Researcher: The target is a PD-(D/E)XK nuclease domain-containing protein from Erysipelotrichales, possibly just one domain of it.

Target sequence: MYMIFICSYFQNAKDTDFENLYNAFETANEKLFTTTYRNILETLPSSFDLKDENSYHMMVLGLCAWMRNIYEVESNREEGLGRGDIVLIAKRNDIPSYVLEFKYSKEECDLDQLANVAIQQIIYKKYDMKLKDKIIYIGLAHHKKSVKVKWINKD

Starting 82-residue minibinder: SDEEEKKKARKELEKIKAEVRKIVRKENMDEEEIMDLGDDAYDELLDKSKDIRNPVLVWLAMLELLFFIDEVIEEQEERRKQ

A model of the two together, with the target as the first chain:
């Protein structure tokens, strides 16, 4: 009953958000991405307690799954810790590839600093040596429904 | 069609949920083991839904599975205390 109600509610609200995310990734639009992602987080019911980095990772992986027509979507596991980053490997040469790294804090904290940690972890993995020349790094730091987005072009 | 995709998504999701519950109870799993099984369940859902074109259906199924895994952890923790 609870999940059926949520599915009905989100189906009506989510078509626009999915279109906006697709457009944000395809056009490399940081503002559109950030606004849309915050809207998605705000519309989750308060009873949806995303309690760790893996929950945010899996929620976003579900959002990205429908874009498999233009991205190869990779979700890397880390031993004993769930998932690490999401990598969107562009199938077209006119769009960028993306690396998303997730951070979560149970306590209120400086999300800007936490998002910077996410970006540094992506840089440490040296994706710019592994992927095509158009790569964007996205660091996502979460506390409850608040998020700080760091968006770095690696051209 | 959308109705065919809804039925497929529901069918695959319910199969995965039933298998998870079965394994968790049979092996009397702890939280870490259930989380590992959940990761396998997420991968299976994404694989079995790769032909579903409606993005909302896949996303909502993933969300339901996320909450289901949390529910299984809570239920199993209560069982192990008794």

What is the site like?

Modeller: It consists mostly of helices and loops, with both hydrophobic and charged side chains. Every structure and binding effect discussed here is predicted by computation rather than measured. Each variant is compared with the reference, meaning the best design so far.

Researcher: What's the likely effect of M62F, in the binder's third helix?

Modeller: Likely a gain in binding, so it becomes the reference. Met62 rests against the target's Met58, whereas Phe62 covers its Leu61 and Gly62. Glycine has no side chain, so it may leave a surface that suits a flat ring. Binder Ser49 also gains hydrogen bonds to target Arg68.

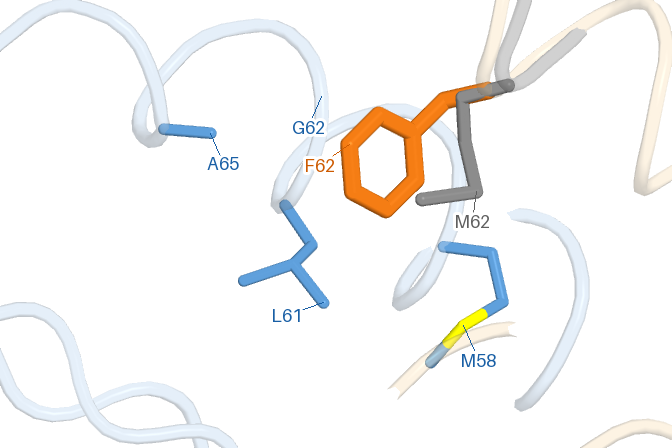
M62F, with the old side chain gray, the new one orange, and target Met58, Leu61, Gly62 and Ala65 blue. In every panel, a dashed line is a polar contact in that particular model; the text follows the consensus of the predictions, so the two can differ.

Researcher: Is W59I/F67M, in the same helix, an upgrade?

Modeller: No, a predicted downgrade. Trp59 touches a broad hydrophobic patch and hydrogen-bonds to the backbone of target Met59, while Ile59 reaches only the target's Phe18, Gly62 and Leu63. Met67 loses target Met3 and Ile6. Thinner packing is a plausible cause, but neither change can be blamed alone.

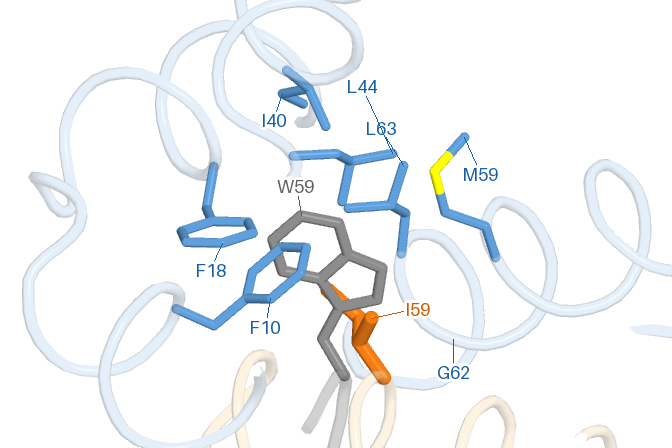
W59I among target residues including Phe18, Met59, Gly62 and Leu63.

Researcher: What does P55M, at the start of that helix, do to affinity?

Modeller: It lowers the predicted affinity. Both side chains contact the target's Phe18 and Trp66, so those contacts don't explain it. Proline's constrained backbone may help set up the start of the helix.

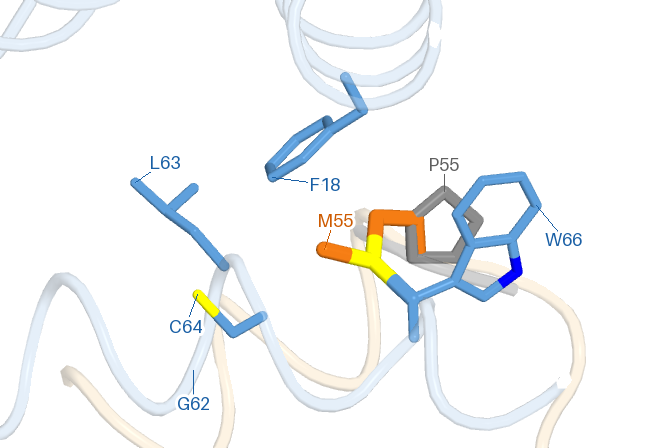
P55M with target residues including Phe18 and Trp66.

Researcher: Can you tell me whether F62L improves or worsens binding?

Modeller: It worsens it in the model. Leucine loses target Leu61 and only grazes Gly62, and binder Ser49 lets go of target Arg68. Hydrophobicity alone seems insufficient here without the ring's reach.

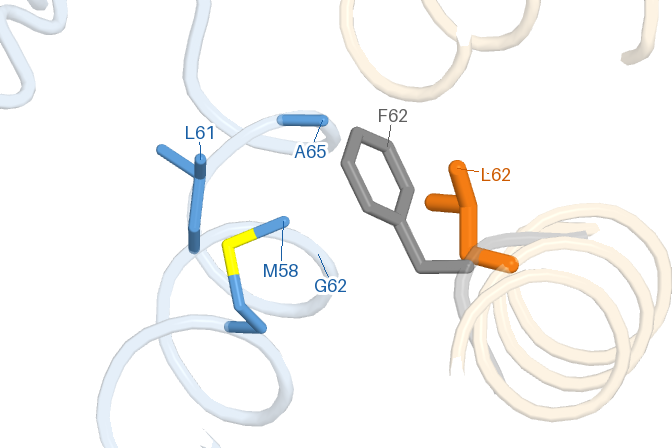
F62L beside target Met58, Leu61, Gly62 and Ala65.

Researcher: What's the likely effect of F67W?

Modeller: Likely no real change, so the reference stays. Tryptophan keeps the target's Tyr2 and Phe48 and trades its Met3 and Ile6 for Ser47. The larger ring appears to rearrange contacts without a net benefit.

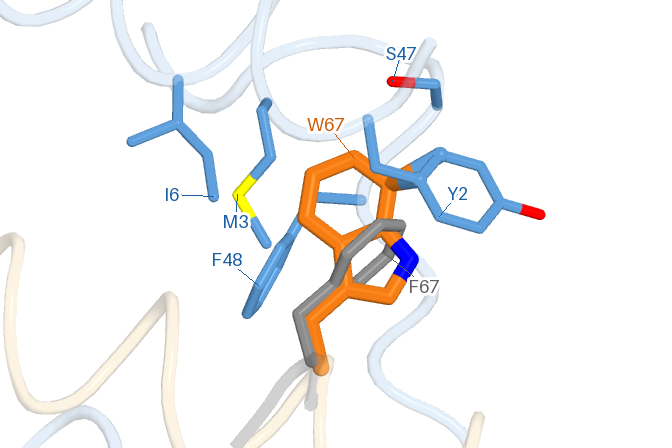
F67W with target Tyr2, Met3, Ile6, Ser47 and Phe48.

Researcher: Is K50D, in the second helix, an upgrade?

Modeller: More of a sidegrade, as computed, and it isn't kept. Lys50 hardly meets target Arg68, whereas Asp50 forms a salt bridge with it. The charges match, but the cost of shedding water may offset their attraction.

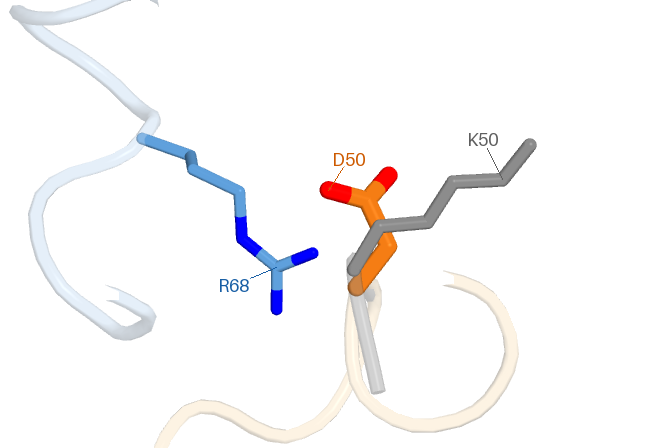
K50D beside target Arg68.

Researcher: What does P55I do to affinity?

Modeller: It is predicted to lower it sharply. Isoleucine still touches target Phe18 and Trp66, but the binder shifts on the target. A side chain that branches next to the backbone may fit poorly where proline's compact ring sits.

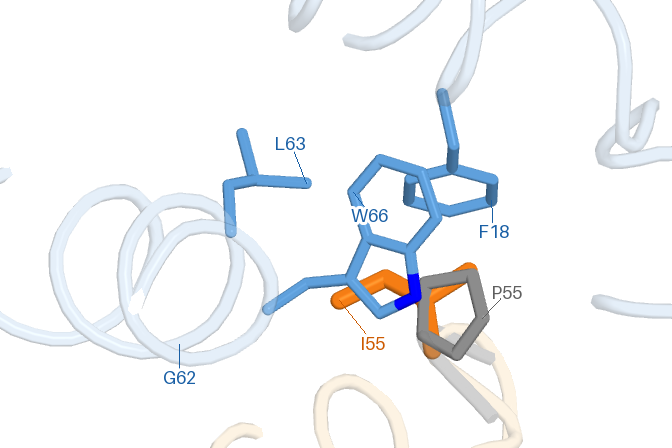
P55I with target Phe18, Gly62, Leu63 and Trp66.

Researcher: Does F67E/D70Y, in the third helix, improve or worsen binding?

Modeller: It improves predicted binding, and both changes join the reference. Glu67 gives up phenylalanine's packing and only brushes the target. Tyr70 replaces a salt bridge to target Lys51 with packing against that lysine, and hydrogen-bonds to the target's Asp52 and Asn54. Those contacts may outweigh the losses, but the credit belongs to the pair.

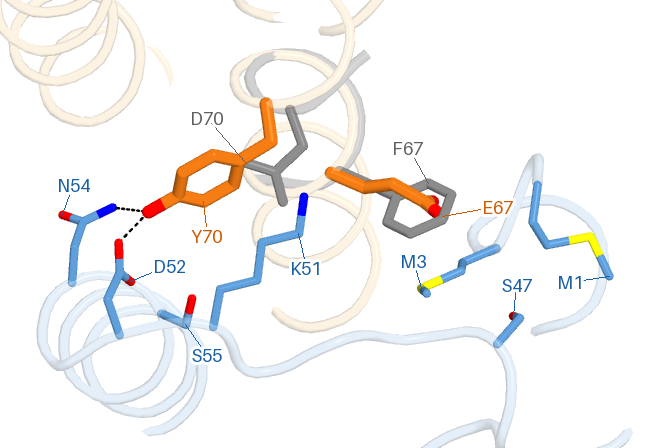
F67E/D70Y with target residues including Met3, Ser47, Lys51, Asp52 and Asn54.

Researcher: What's the likely effect of D40N/L66F?

Modeller: Likely a loss in binding. In the second helix, Asn40 makes a hydrogen bond to target Arg77 where Asp40 has a salt bridge. In the third, Phe66 keeps leucine's contacts and adds target Asn54, which loses its contacts with binder Met35 and Tyr70. Lost charge, crowding or both could be responsible.

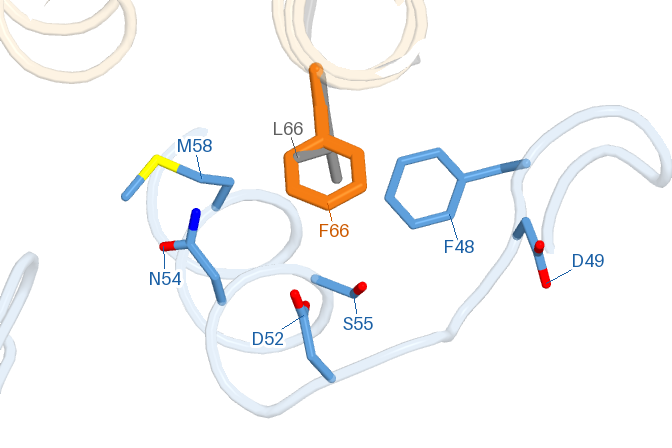
L66F with target residues including Phe48, Asn54, Ser55 and Met58.

Researcher: Is W59F an upgrade?

Modeller: Yes, a predicted upgrade, and it is carried forward. Phenylalanine retains the target's Phe18, Leu44, Met59, Gly62 and Leu63, while giving up its Lys14, Ile40 and the backbone hydrogen bond. Binder Leu46 also picks up target Leu61. The smaller ring may seat more comfortably, and that hydrogen bond appears dispensable.

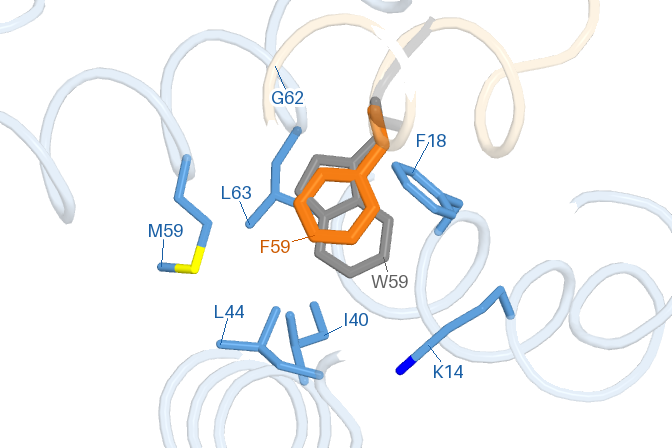
W59F among target residues including Phe18, Leu44, Met59, Gly62 and Leu63.

Researcher: What does M35V, in the second helix, do to affinity?

Modeller: It lowers the modelled affinity. Met35 lies against target Asn54, but valine makes no lasting contact, probably because it is too short. Binder Leu46 and Glu64 lose some packing too.

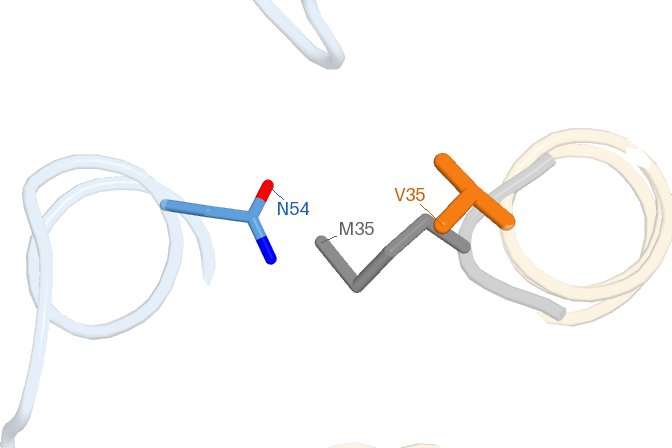
M35V near target Asn54.

Researcher: Can you tell me whether L60Q, in the third helix, improves or worsens binding?

Modeller: Neither; the prediction looks neutral, and Leu60 stays. Leucine sits against the target's Met3, Ile6 and Cys7, while glutamine only skims its Ile6 and Phe10. The contacts don't settle why this is tolerated, though new packing of binder Val56 and Phe59 against target Phe10 may compensate.

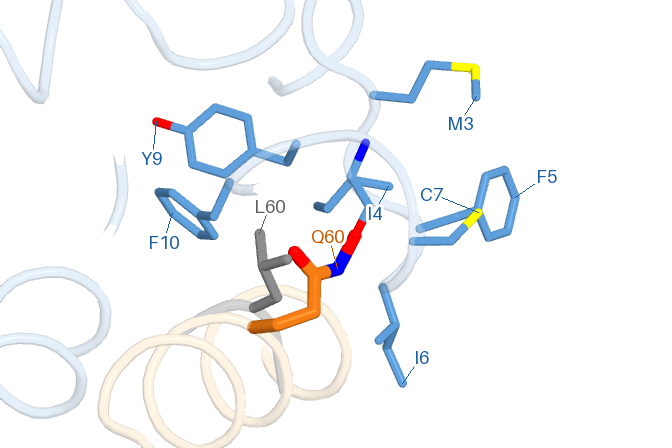
L60Q with target residues including Met3, Ile6, Cys7 and Phe10.

Researcher: What's the likely effect of Y42D, in the second helix?

Modeller: Likely a large loss in binding. Tyr42 leans on target Met58. Aspartate keeps that contact, adds target Leu61 and forms a salt bridge with target Arg83, but binder Asp43 loses its own bridge to that arginine. Replacing a ring with a charge beside hydrophobic residues may be costly, especially near other aspartates.

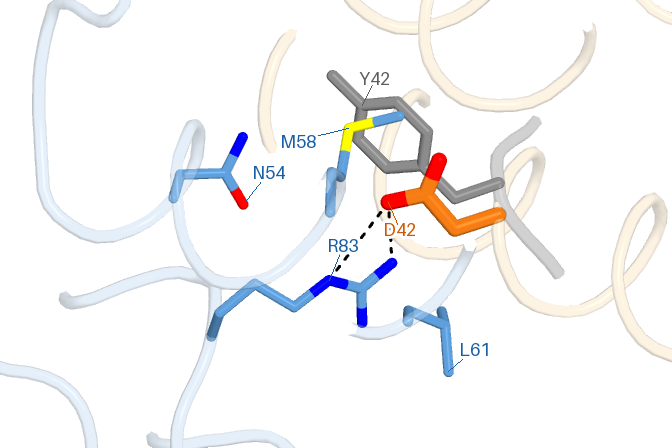
Y42D with target Asn54, Met58, Leu61 and Arg83.

Researcher: Is L60Q/E64I an upgrade?

Modeller: No, a computed downgrade. Gln60 now touches target Phe10 and hydrogen-bonds to its backbone. Glu64, a helical turn away, contacts target Tyr2 and hydrogen-bonds to the backbone of target Met3 and Ile4, all of which Ile64 loses. Since L60Q alone looks neutral, E64I is the likelier cause.

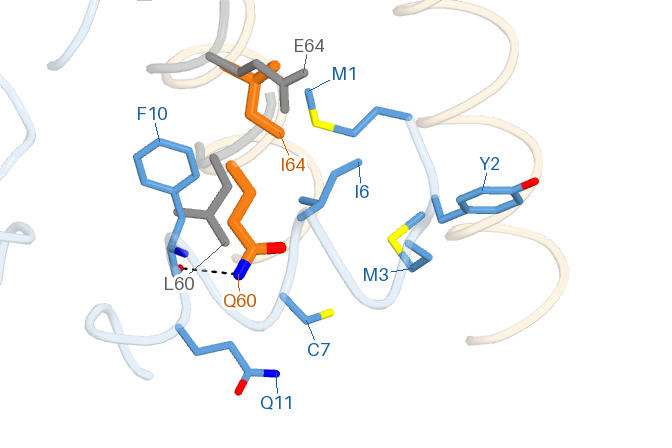
L60Q/E64I with target residues including Tyr2, Met3, Ile6, Cys7 and Phe10.

Researcher: What does P55R/F62Q do to affinity?

Modeller: It is expected to lower it. Arg55 keeps the target's Phe18 and Trp66 and adds salt bridges to its Asp15 and Glu19, while Gln62 loses target Leu61 and scarcely reaches Gly62. Earlier variants suggest that removing either the proline or the phenylalanine could hurt, and this one doesn't separate them.

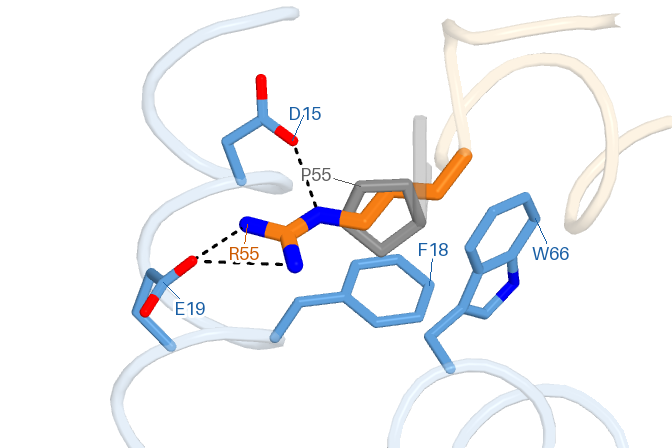
P55R with target Asp15, Phe18, Glu19 and Trp66.

Researcher: Does L63F, in the third helix, improve or worsen binding?

Modeller: It worsens predicted binding. Leu63 fits among the target's Met3, Pro45, Phe48 and Met59. Phenylalanine keeps only Phe48 of those and reaches target Ile6 and Leu44, while binder Phe59 loses that same Leu44. The two rings may compete for space.

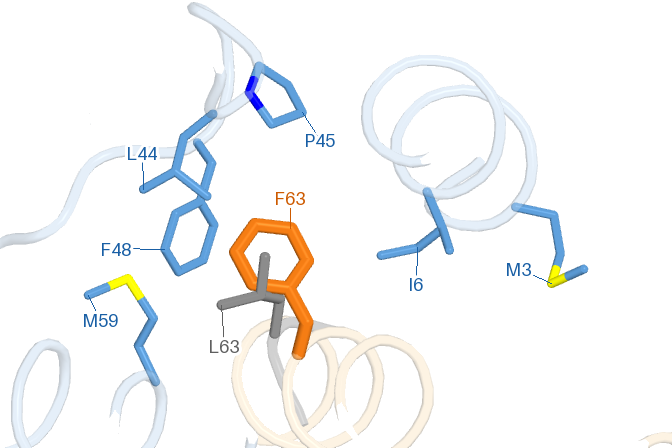
L63F with target Met3, Ile6, Leu44, Pro45, Phe48 and Met59.

Researcher: Which design comes out best overall?

Modeller: The one carrying W59F/M62F/F67E/D70Y. It is predicted to bind far better than the start, and its interface is modelled with confidence.

Final sequence: SDEEEKKKARKELEKIKAEVRKIVRKENMDEEEIMDLGDDAYDELLDKSKDIRNPVLVFLAFLELLEFIYEVIEEQEERRKQ

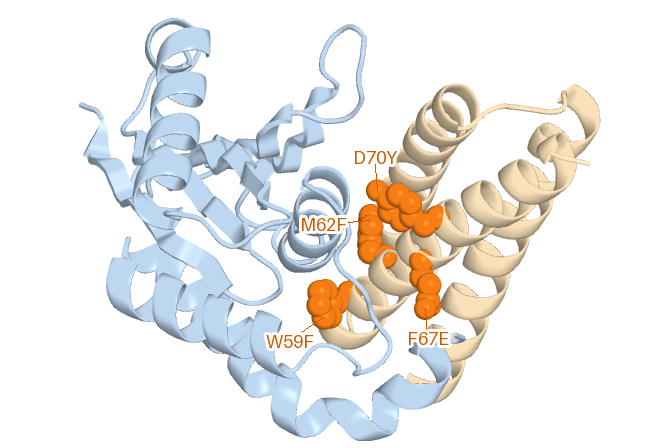
The final complex, with the target pale blue, the binder pale orange and the side chains that differ from the start as orange spheres.

Researcher: What does this target want from a binder?

Modeller: The predictions favor a third helix with closely fitted hydrophobic side chains: Pro55 against target Phe18 and Trp66, Phe59 and Phe62 around target Gly62, and Leu63 beside target Phe48. They also favor Glu64 for hydrogen bonds to the target's N-terminal backbone, and Tyr70, together with Glu67, for contacts around target Lys51 and Asn54.

On the second helix, they favor the long Met35 and aromatic Tyr42, with Asp39, Asp40 and Asp43 retained opposite the target's Arg77 and Arg83. Binder positions 50, 60 and 67 look more tolerant.

They argue against replacing Pro55, removing the ring at 62, enlarging Leu63 or putting an acid at 42. They also give no reason to trade well-fitted packing for an extra salt bridge.